Scientist: The target is a SnoaL-like domain from Micrococcaceae: MSVELPIAIQKAFDATNAGDSEAFVAAFAADGFINDWGRQLNGSAGIASWDQSDNIGKQASWEALSIETHGRGKYLVSIKTGGNGYNGVSPFVFTLAGDARDKIQSMVISAG

The starting antibody Fv is: VH: EVQLLESGGGLVQPGGSLRLSCAASGFTNEDEVESWVRQAPGKGLEWVSAINISKGAIYYADSVKGRFTISRDNSKNTLYLQMNSLRAEDTAVYYCAKSELLKMYWGQGTLVTVSS VL: DIQMTQSPSSLSASVGDRVTITCRASQSDTYFLNWYQQKPGKAPKLLIYAGFFEPSGVPSRFSGSGSGTDFTLTISSLQPEDFATYYCQQLNWGKRWTFGQGTKVEIK

Here is the predicted structure of the unmutated complex.
């Protein structure tokens, strides 16, 4: 069963699954960030670094299994990650840029 | 339906040992954190120990480090807490707790009483 | 370790009142915070997870908010069944887990 994602988040999924690192980074706001298990990766450079070390650089694939929404552009997506790096299901919390909601402001990854 | 079923509580003398068990069922996410949380009579919740299955990391509260051992039998989907050198201040209801996609699920609790 | 400090430690309120309980983390990197309700003799019940998300079956009068170090549980219209103790919990993967000390809510 496919999960309907906000367009900003769908772009990150599409970029990851297509191996398009430029599109992946572009899905985030320029001052956005990823936090992966407490590792803070800020701005386009930090996001690109994570993409190489943990995502497209590991030929990751993402499958959304569920989505929960809260308020103004906060989403909890359970993502099944495949590829040559981490494989498993993890909660990803996305916060979208507030005004237009067209970019990811933050993506926070945690286990269980 | 997710379930956590604790067992192994009871009355024990100071210096004694007990092993608590927590059988889990209905969970589907293998990247999970399982923990023990205790509550002394009339007091707040106190985290005791946790295991992150996917990262292989084990953590203990300072108050139990060296005396308690958390472990897991994956074939039985069962979490354990081996409690040694028990003290009166270890008297509490012990809850098994498991997170699945950040939703925390709790067992019913099992009472451990450490008394002469 | 991240320490979680709740305020107030207790309160009394009337049915229908708006009740606010706050939880302050000692560090600003607290991204995952849960709220629990616990009634006497019962296990804690999850009210809010991952900072702001409400599980199915939790009444809509409960909401979470906050950012940085300051987080709030709000009960928009207190009901008689809301008598309980409320706890916040920080979920910092890779560090020790901590609970706030609790807030006892009594109905006048």
């Amino acid at each position: 069963m496919s999960v309907e994602l906000p367009i900003a988040i769908q772009k990150a999924f599409d970029a990851t699954n297509a191996g398009d690192s430029e599109a992946f980074v572009a899905a985030f706001a320029a001052d956005g960030f990823i936090n992966d298990w407490g590792r803070q990766l800020n701005g386009s450079a930090g996001i690109a670094s994570w993409d190489q070390s943990d995502n497209i650089g590991k030929q990751a694939s993402w499958e959304a299994l569920s989505i929960e929404t809260h308020g103004r552009g906060k989403y909890l997506v359970s993502i099944k990650t495949g590829g040559n790096g981490y494989n498993g299901v993890s909660p990803f919390v996305f916060t979208l840029a507030g005004d237009a909601r067209d970019k990811i402001q933050s993506m926070v990854i945690s286990a269980g | 339906e997710v379930q956590l079923l604790e067992s192994g509580g009871g009355l024990v003398q100071p210096g004694g040992s007990l092993r608590l068990s927590c059988a889990a069922s209905g969970f589907t996410n293998e990247d999970e954190v399982e923990s023990w949380v205790r509550q002394a009579p009339g007091k707040g919740l106190e985290w005791v120990s946790a295991i992150n299955i996917s990262k292989g990391a084990i953590y203990y509260a300072d108050s139990v480090k060296g005396r308690f051992t958390i472990s897991r039998d994956n074939s039985k989907n069962t979490l354990y807490l081996q409690m040694n050198s028990l003290r009166a201040e270890d008297t509490a209801v012990y809850y098994c707790a498991k997170s699945e996609l950040l939703k925390m699920y709790w067992g019913q609790g099992t009472l451990v009483t450490v008394s002469s | 370790d991240i320490q979680m400090t709740q305020s107030p430690s207790s309160l009394s309120a009337s049915v229908g009142d708006r009740v606010t309980i706050t939880c302050r983390a000692s560090q600003s990197d607290t991204y995952f915070l849960n709220w629990y309700q616990q009634k006497p003799g019962k296990a804690p019940k999850l009210l809010i997870y991952a900072g702001f998300f409400e599980p199915s079956g939790v009444p809509s009068r409960f909401s979470g908010s906050g950012s940085g170090t300051d987080f709030t549980l709000t009960i928009s219209s207190l009901q008689p069944e809301d008598f309980a103790t409320y706890y916040c919990q920080q979920l910092n993967w890779g560090k020790r887990w901590t609970f706030g000390q609790g807030t006892k809510v009594e109905i006048k």

Where do they meet?

Colleague: Every structure and outcome here is a model's prediction, with nothing measured in an assay. H: and L: mark the heavy and light chains, each numbered sequentially; unprefixed residues are the target's. The light chain covers strands bearing E68, L76 and V108, while the heavy chain reaches P91 and the loop residues W37 and Y86.

Scientist: Does H:E32R/L:F53R/L:G94D raise predicted binding?

Colleague: It doesn't; it lowers it sharply, and no reliable pose emerges. H:E32 and L:G94 only graze the target, whereas L:F53 in CDR-L2 lies against E68 through H70 and K74 through L76. Losing that ring is a plausible cause, though the substitutions aren't separated.

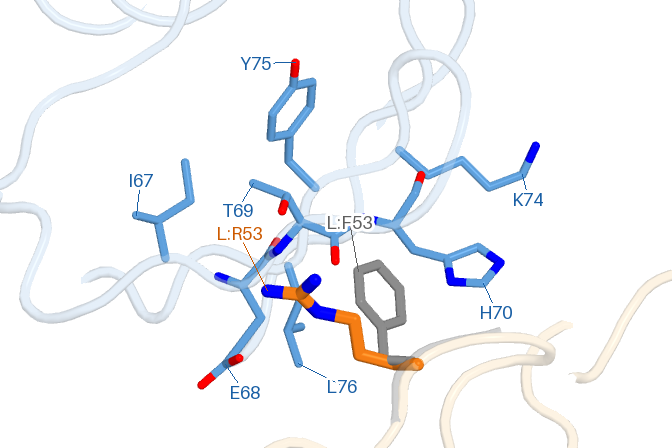
L:F53R overlaid on the earlier pose near E68, H70 and L76, with the old side chain gray, the new orange and target residues blue. Throughout, dashed lines are the polar contacts of just the one model drawn; a bond that most other predictions lack is treated as absent in the text.

Scientist: Is H:L102Y expected to compromise binding relative to the starting design?

Colleague: Yes, severely, and its placement becomes uncertain. This CDR-H3 leucine packs against P91, and tyrosine is probably too bulky or polar for the spot.

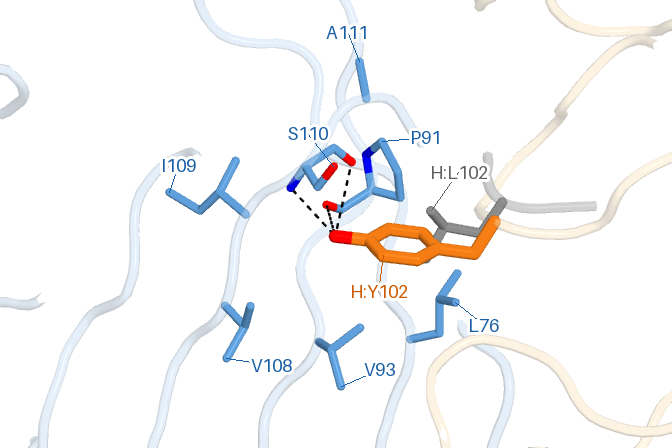
H:L102Y near L76, P91 and S110.

Scientist: Would the model have it bind better or worse after H:D31N/H:E32D/L:Y49R?

Colleague: Better, so this becomes the current lead. In CDR-H1, H:N31 trades aspartate's hydrogen bond to Y86 for bonds to S90 and the V89 and G112 backbones; an amide can donate as well as accept. H:D32 still just brushes G112. Framework residue L:49 goes from packing on L76 to a salt bridge with E68. Either new interaction could contribute.

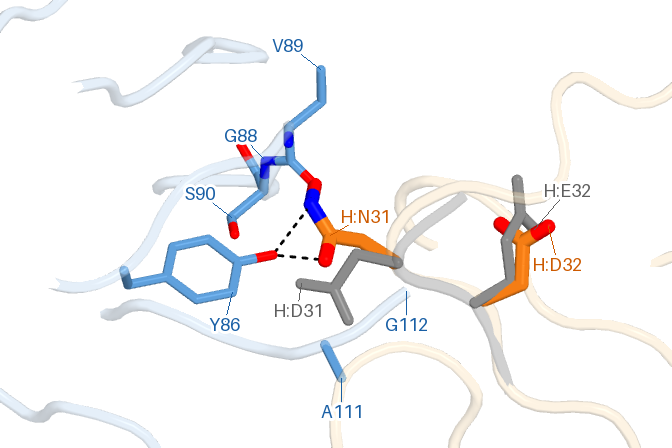
H:D31N/H:E32D near Y86, V89, S90 and G112.

Scientist: Does L:R49Q improve the binding prediction?

Colleague: It doesn't; it worsens it. Neutral glutamine gives up the E68 salt bridge and merely skims L76, which suggests the positive charge matters.

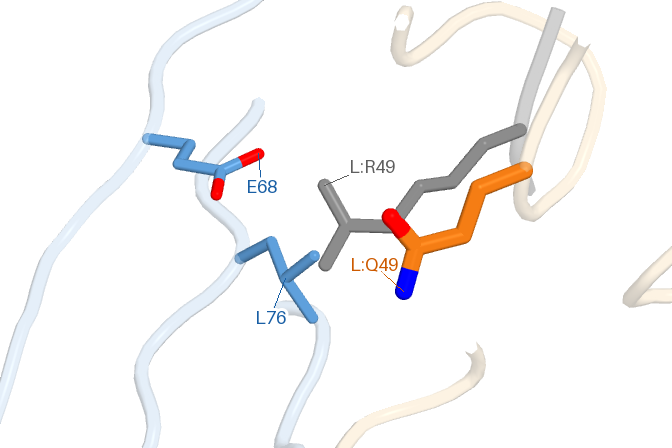
L:R49Q beside E68 and L76.

Scientist: Does H:N31H/H:V33I/H:L101E compromise predicted binding against the current lead?

Colleague: Yes, heavily, leaving no dependable pose. The mutant replaces the hydrogen-bonding asparagine, enlarges a valine at the edge of A111, and puts a charge where H:L101 in CDR-H3 packs on V89 and S90. Burying glutamate could be costly, but I can't apportion the blame.

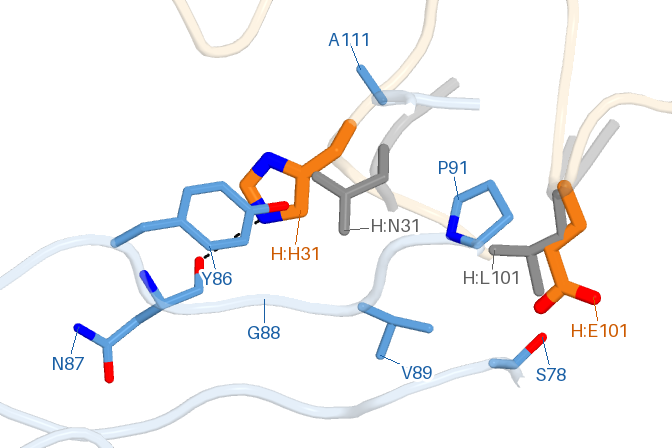
H:N31H/H:L101E near Y86, V89 and P91.

Scientist: Better or worse in the model with H:K55R/L:Y31I/L:F32L?

Colleague: Better, and all three are carried forward. H:R55 in CDR-H2 rests on W37, as the lysine does. In CDR-L1, L:I31 gives up tyrosine's packing on F33, N35 and V108, while L:L32 keeps V93 and V108 but lets go of I109 and S110. These contacts don't explain the gain, though the aromatic rings appear dispensable.

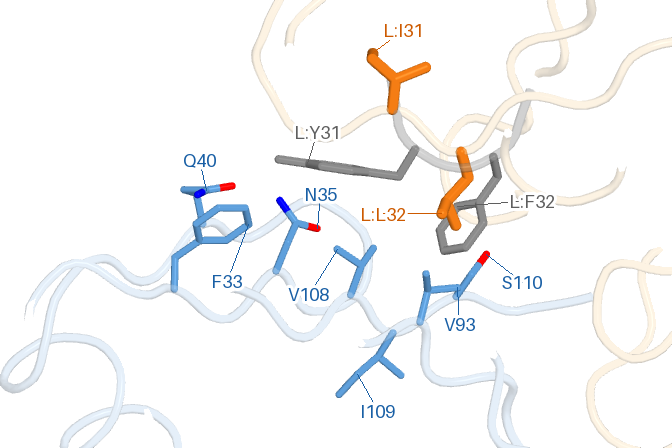
L:Y31I/L:F32L near F33, N35, V93 and V108.

Scientist: Does H:D32R raise predicted binding?

Colleague: It does, making it the current lead. Like aspartate, arginine hardly meets G112, so the benefit may be indirect: H:N29 gains a hydrogen bond to the V89 backbone and H:L102 gains packing on S110, although H:N31 loses its backbone-to-backbone bond with G112. Arginine here also features in the first mutant, which points suspicion at its companions there.

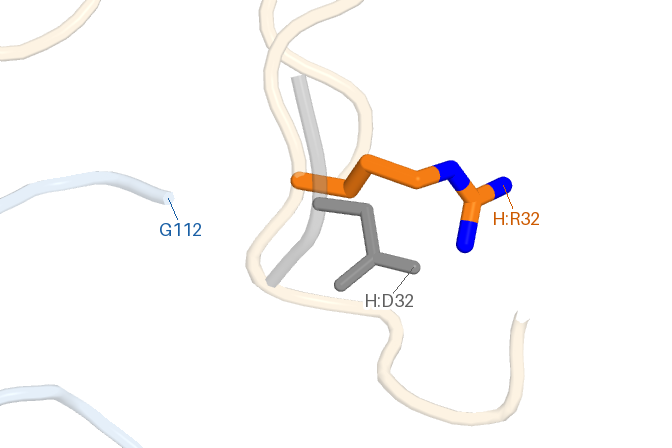
H:D32R beside G112.

Scientist: Is H:S99T/H:L102K/L:K95S expected to compromise binding?

Colleague: Yes, greatly, and the model can't settle on a pose. In the current lead, L:K95 has no lasting contact, H:S99 in CDR-H3 hydrogen-bonds to the G112 backbone, and H:L102 packs among L76, P91 and S110. Lysine, like tyrosine, may suit that largely nonpolar patch poorly, but it isn't isolated here.

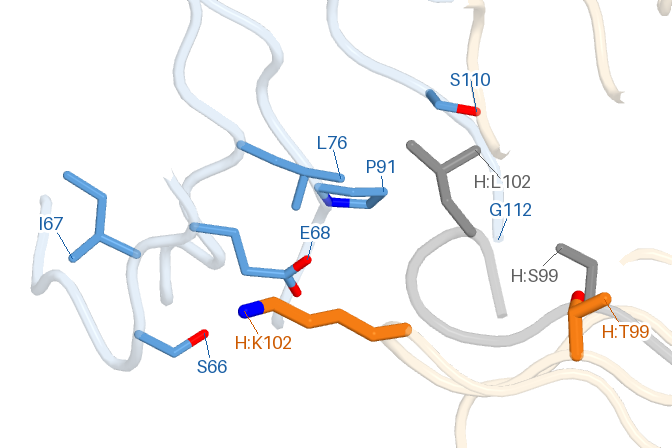
H:S99T/H:L102K overlaid on the earlier pose near L76, P91 and G112.

Scientist: Would predicted binding be better or worse after H:N52S?

Colleague: Neither; it should be similar, so the current lead stays. This CDR-H2 position loses its packing on W37 and only brushes A111, while H:R55 gains a salt bridge to D36. The two may offset each other.

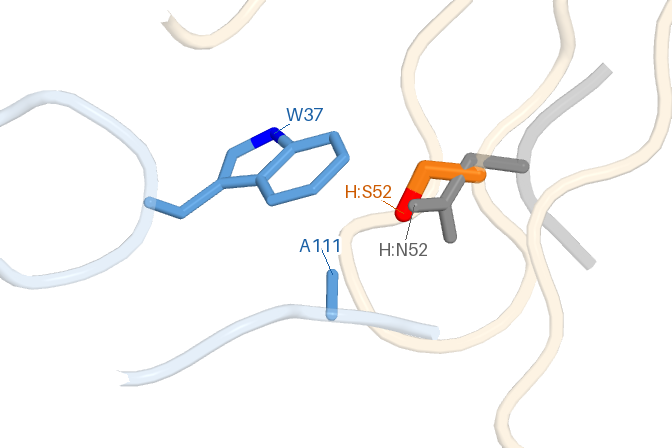
H:N52S near W37 and A111.

Scientist: Does H:S99T alone raise binding in the model?

Colleague: It doesn't; it lowers it. Threonine packs against G112 but loses serine's hydrogen bond to that backbone, perhaps because its methyl group misaligns the hydroxyl. The drop is smaller than with H:L102K/L:K95S alongside, so those probably add damage.

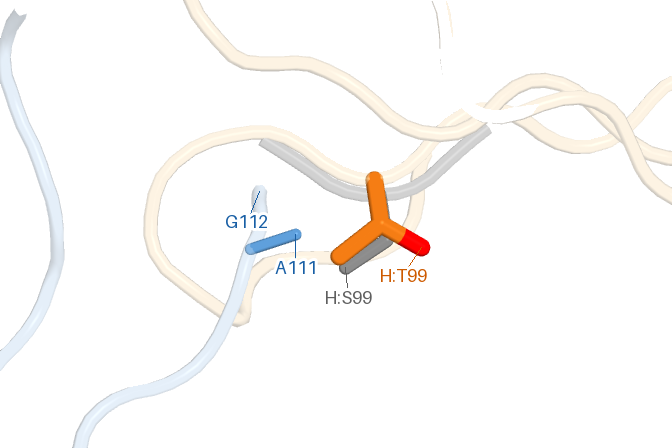
H:S99T beside A111 and G112.

Scientist: Does H:R32I/H:E100V/L:F53R compromise the predicted binding?

Colleague: Yes, by a wide margin. L:R53 holds none of phenylalanine's broad contact. H:I32 loses touch with the target, H:N29 drops its bond to V89, and H:V100 remains marginal at G112. Both mutants containing L:F53R fare far worse, which implicates the ring without isolating it.

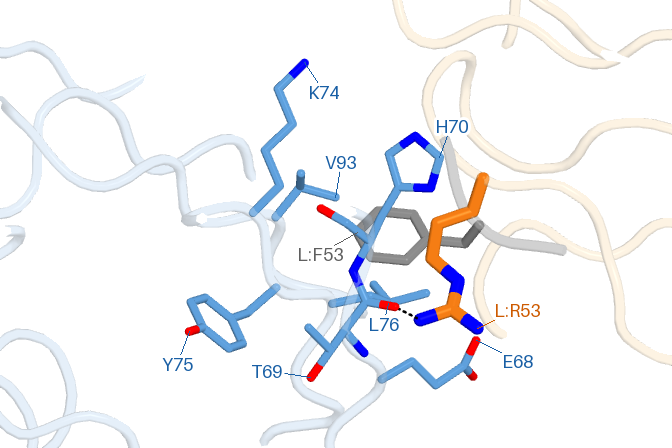
L:F53R near E68, H70, K74 and L76.

Scientist: Is H:N52S/H:S54G/L:G94Y predicted to bind better or worse?

Colleague: About the same, so it isn't kept. L:Y94 in CDR-L3 reaches W37, which the glycine doesn't steadily do. H:S52 stays against W37 this time, H:G54 only grazes Y86, and the H:R55 bridge to D36 reappears. The added contacts bring no evident net benefit.

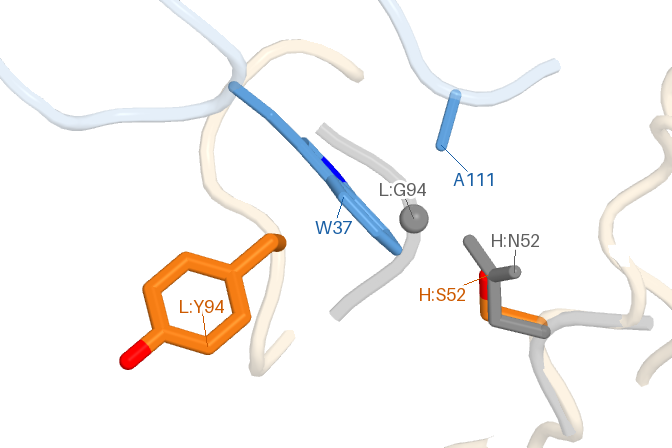
H:N52S/L:G94Y near W37 and A111, with the old binder overlaid on the new pose.

Scientist: Does L:G94Y by itself raise predicted binding?

Colleague: It doesn't; binding is flat, and glycine stays. Tyrosine again packs on W37, and H:N31 picks up a hydrogen bond to Y86. Perhaps the extra packing only repays the loss of glycine's backbone freedom.

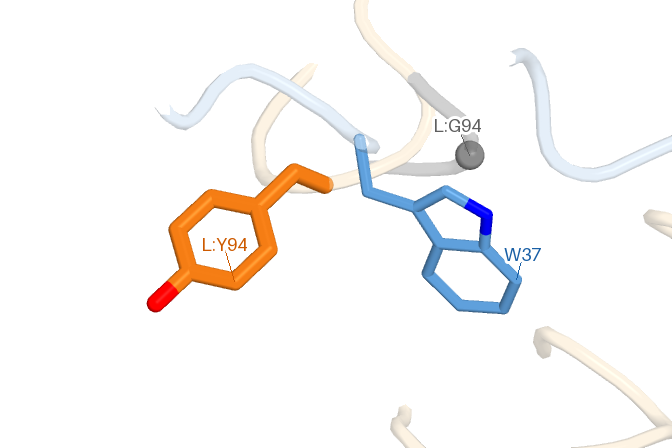
L:G94Y beside W37, with the old binder overlaid on the new pose.

Scientist: Is H:R32K/H:N52L/L:G94S expected to compromise binding?

Colleague: Yes, it does in the model. H:K32 keeps the charge but skims A111 instead of G112, H:L52 adds A111 to its W37 packing, and L:S94 brushes W37 and G38. Nothing in those contacts clearly accounts for the decline.

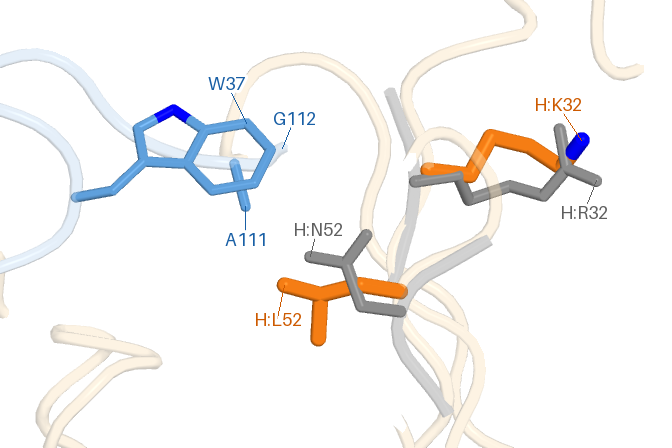
H:R32K/H:N52L near W37, A111 and G112.

Scientist: Would the model have it bind better or worse after H:R55F/L:L32W/L:G94V?

Colleague: Much worse, apparently. H:F55 adds Y86 to its W37 contact, L:V94 gains G38, and L:W32 meets V93, V108 and S110 just as leucine does. But L:T30 loses its Q40 hydrogen bond and V108 packing, and L:F53 loses T69. The bulky tryptophan may displace its neighbours, though the other substitutions could contribute.

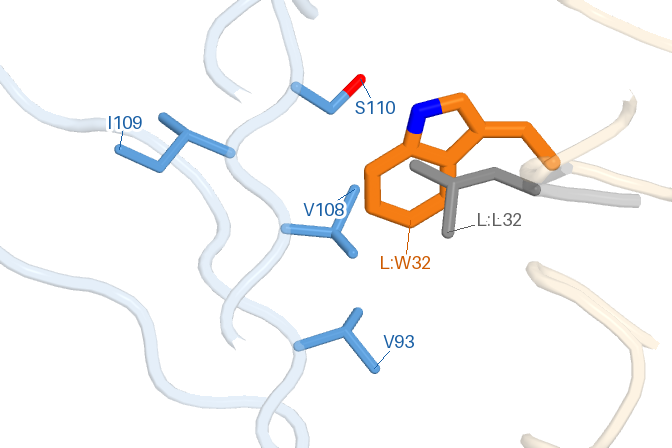
L:L32W near V93, V108 and S110.

Scientist: Which design comes out best overall?

Colleague: The one carrying H:D31N/H:E32R/H:K55R/L:Y31I/L:F32L/L:Y49R, predicted to bind far better than the start, with a confidently modelled interface: VH: EVQLLESGGGLVQPGGSLRLSCAASGFTNENRVESWVRQAPGKGLEWVSAINISRGAIYYADSVKGRFTISRDNSKNTLYLQMNSLRAEDTAVYYCAKSELLKMYWGQGTLVTVSS VL: DIQMTQSPSSLSASVGDRVTITCRASQSDTILLNWYQQKPGKAPKLLIRAGFFEPSGVPSRFSGSGSGTDFTLTISSLQPEDFATYYCQQLNWGKRWTFGQGTKVEIK

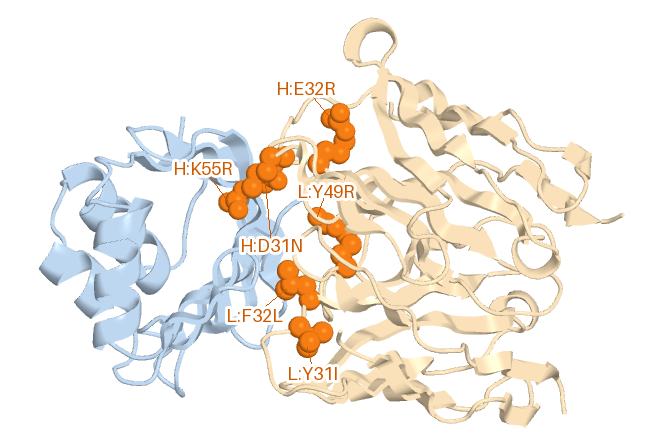
The whole final complex, with the target pale blue, the binder pale orange and side chains that differ from the start as orange spheres.

Scientist: So what does this target want from a binder?

Colleague: The predictions favor small polar side chains along V89, S90 and the stretch ending at G112, with H:N29, H:N31 and H:S99 bonding to the target's backbone. Arginine is preferred over aspartate at H:32, despite little direct contact. Leucines at H:101 and H:102 cover the patch around P91, and a moderate hydrophobe at L:32 covers V93 and V108, beside L:T30's hydrogen bond to Q40. They also favor a positive charge at L:49 facing E68, and an aromatic ring at L:53 against H70 and L76.

H:N52, H:R55 and L:W93 surround W37, where extra packing brings no predicted gain. The clearest things to avoid are tyrosine at H:102, threonine at H:99 and neutral glutamine at L:49. On the weaker evidence of combined mutants, the predictions also disfavor charges at H:101, H:102 or L:53, and tryptophan at L:32.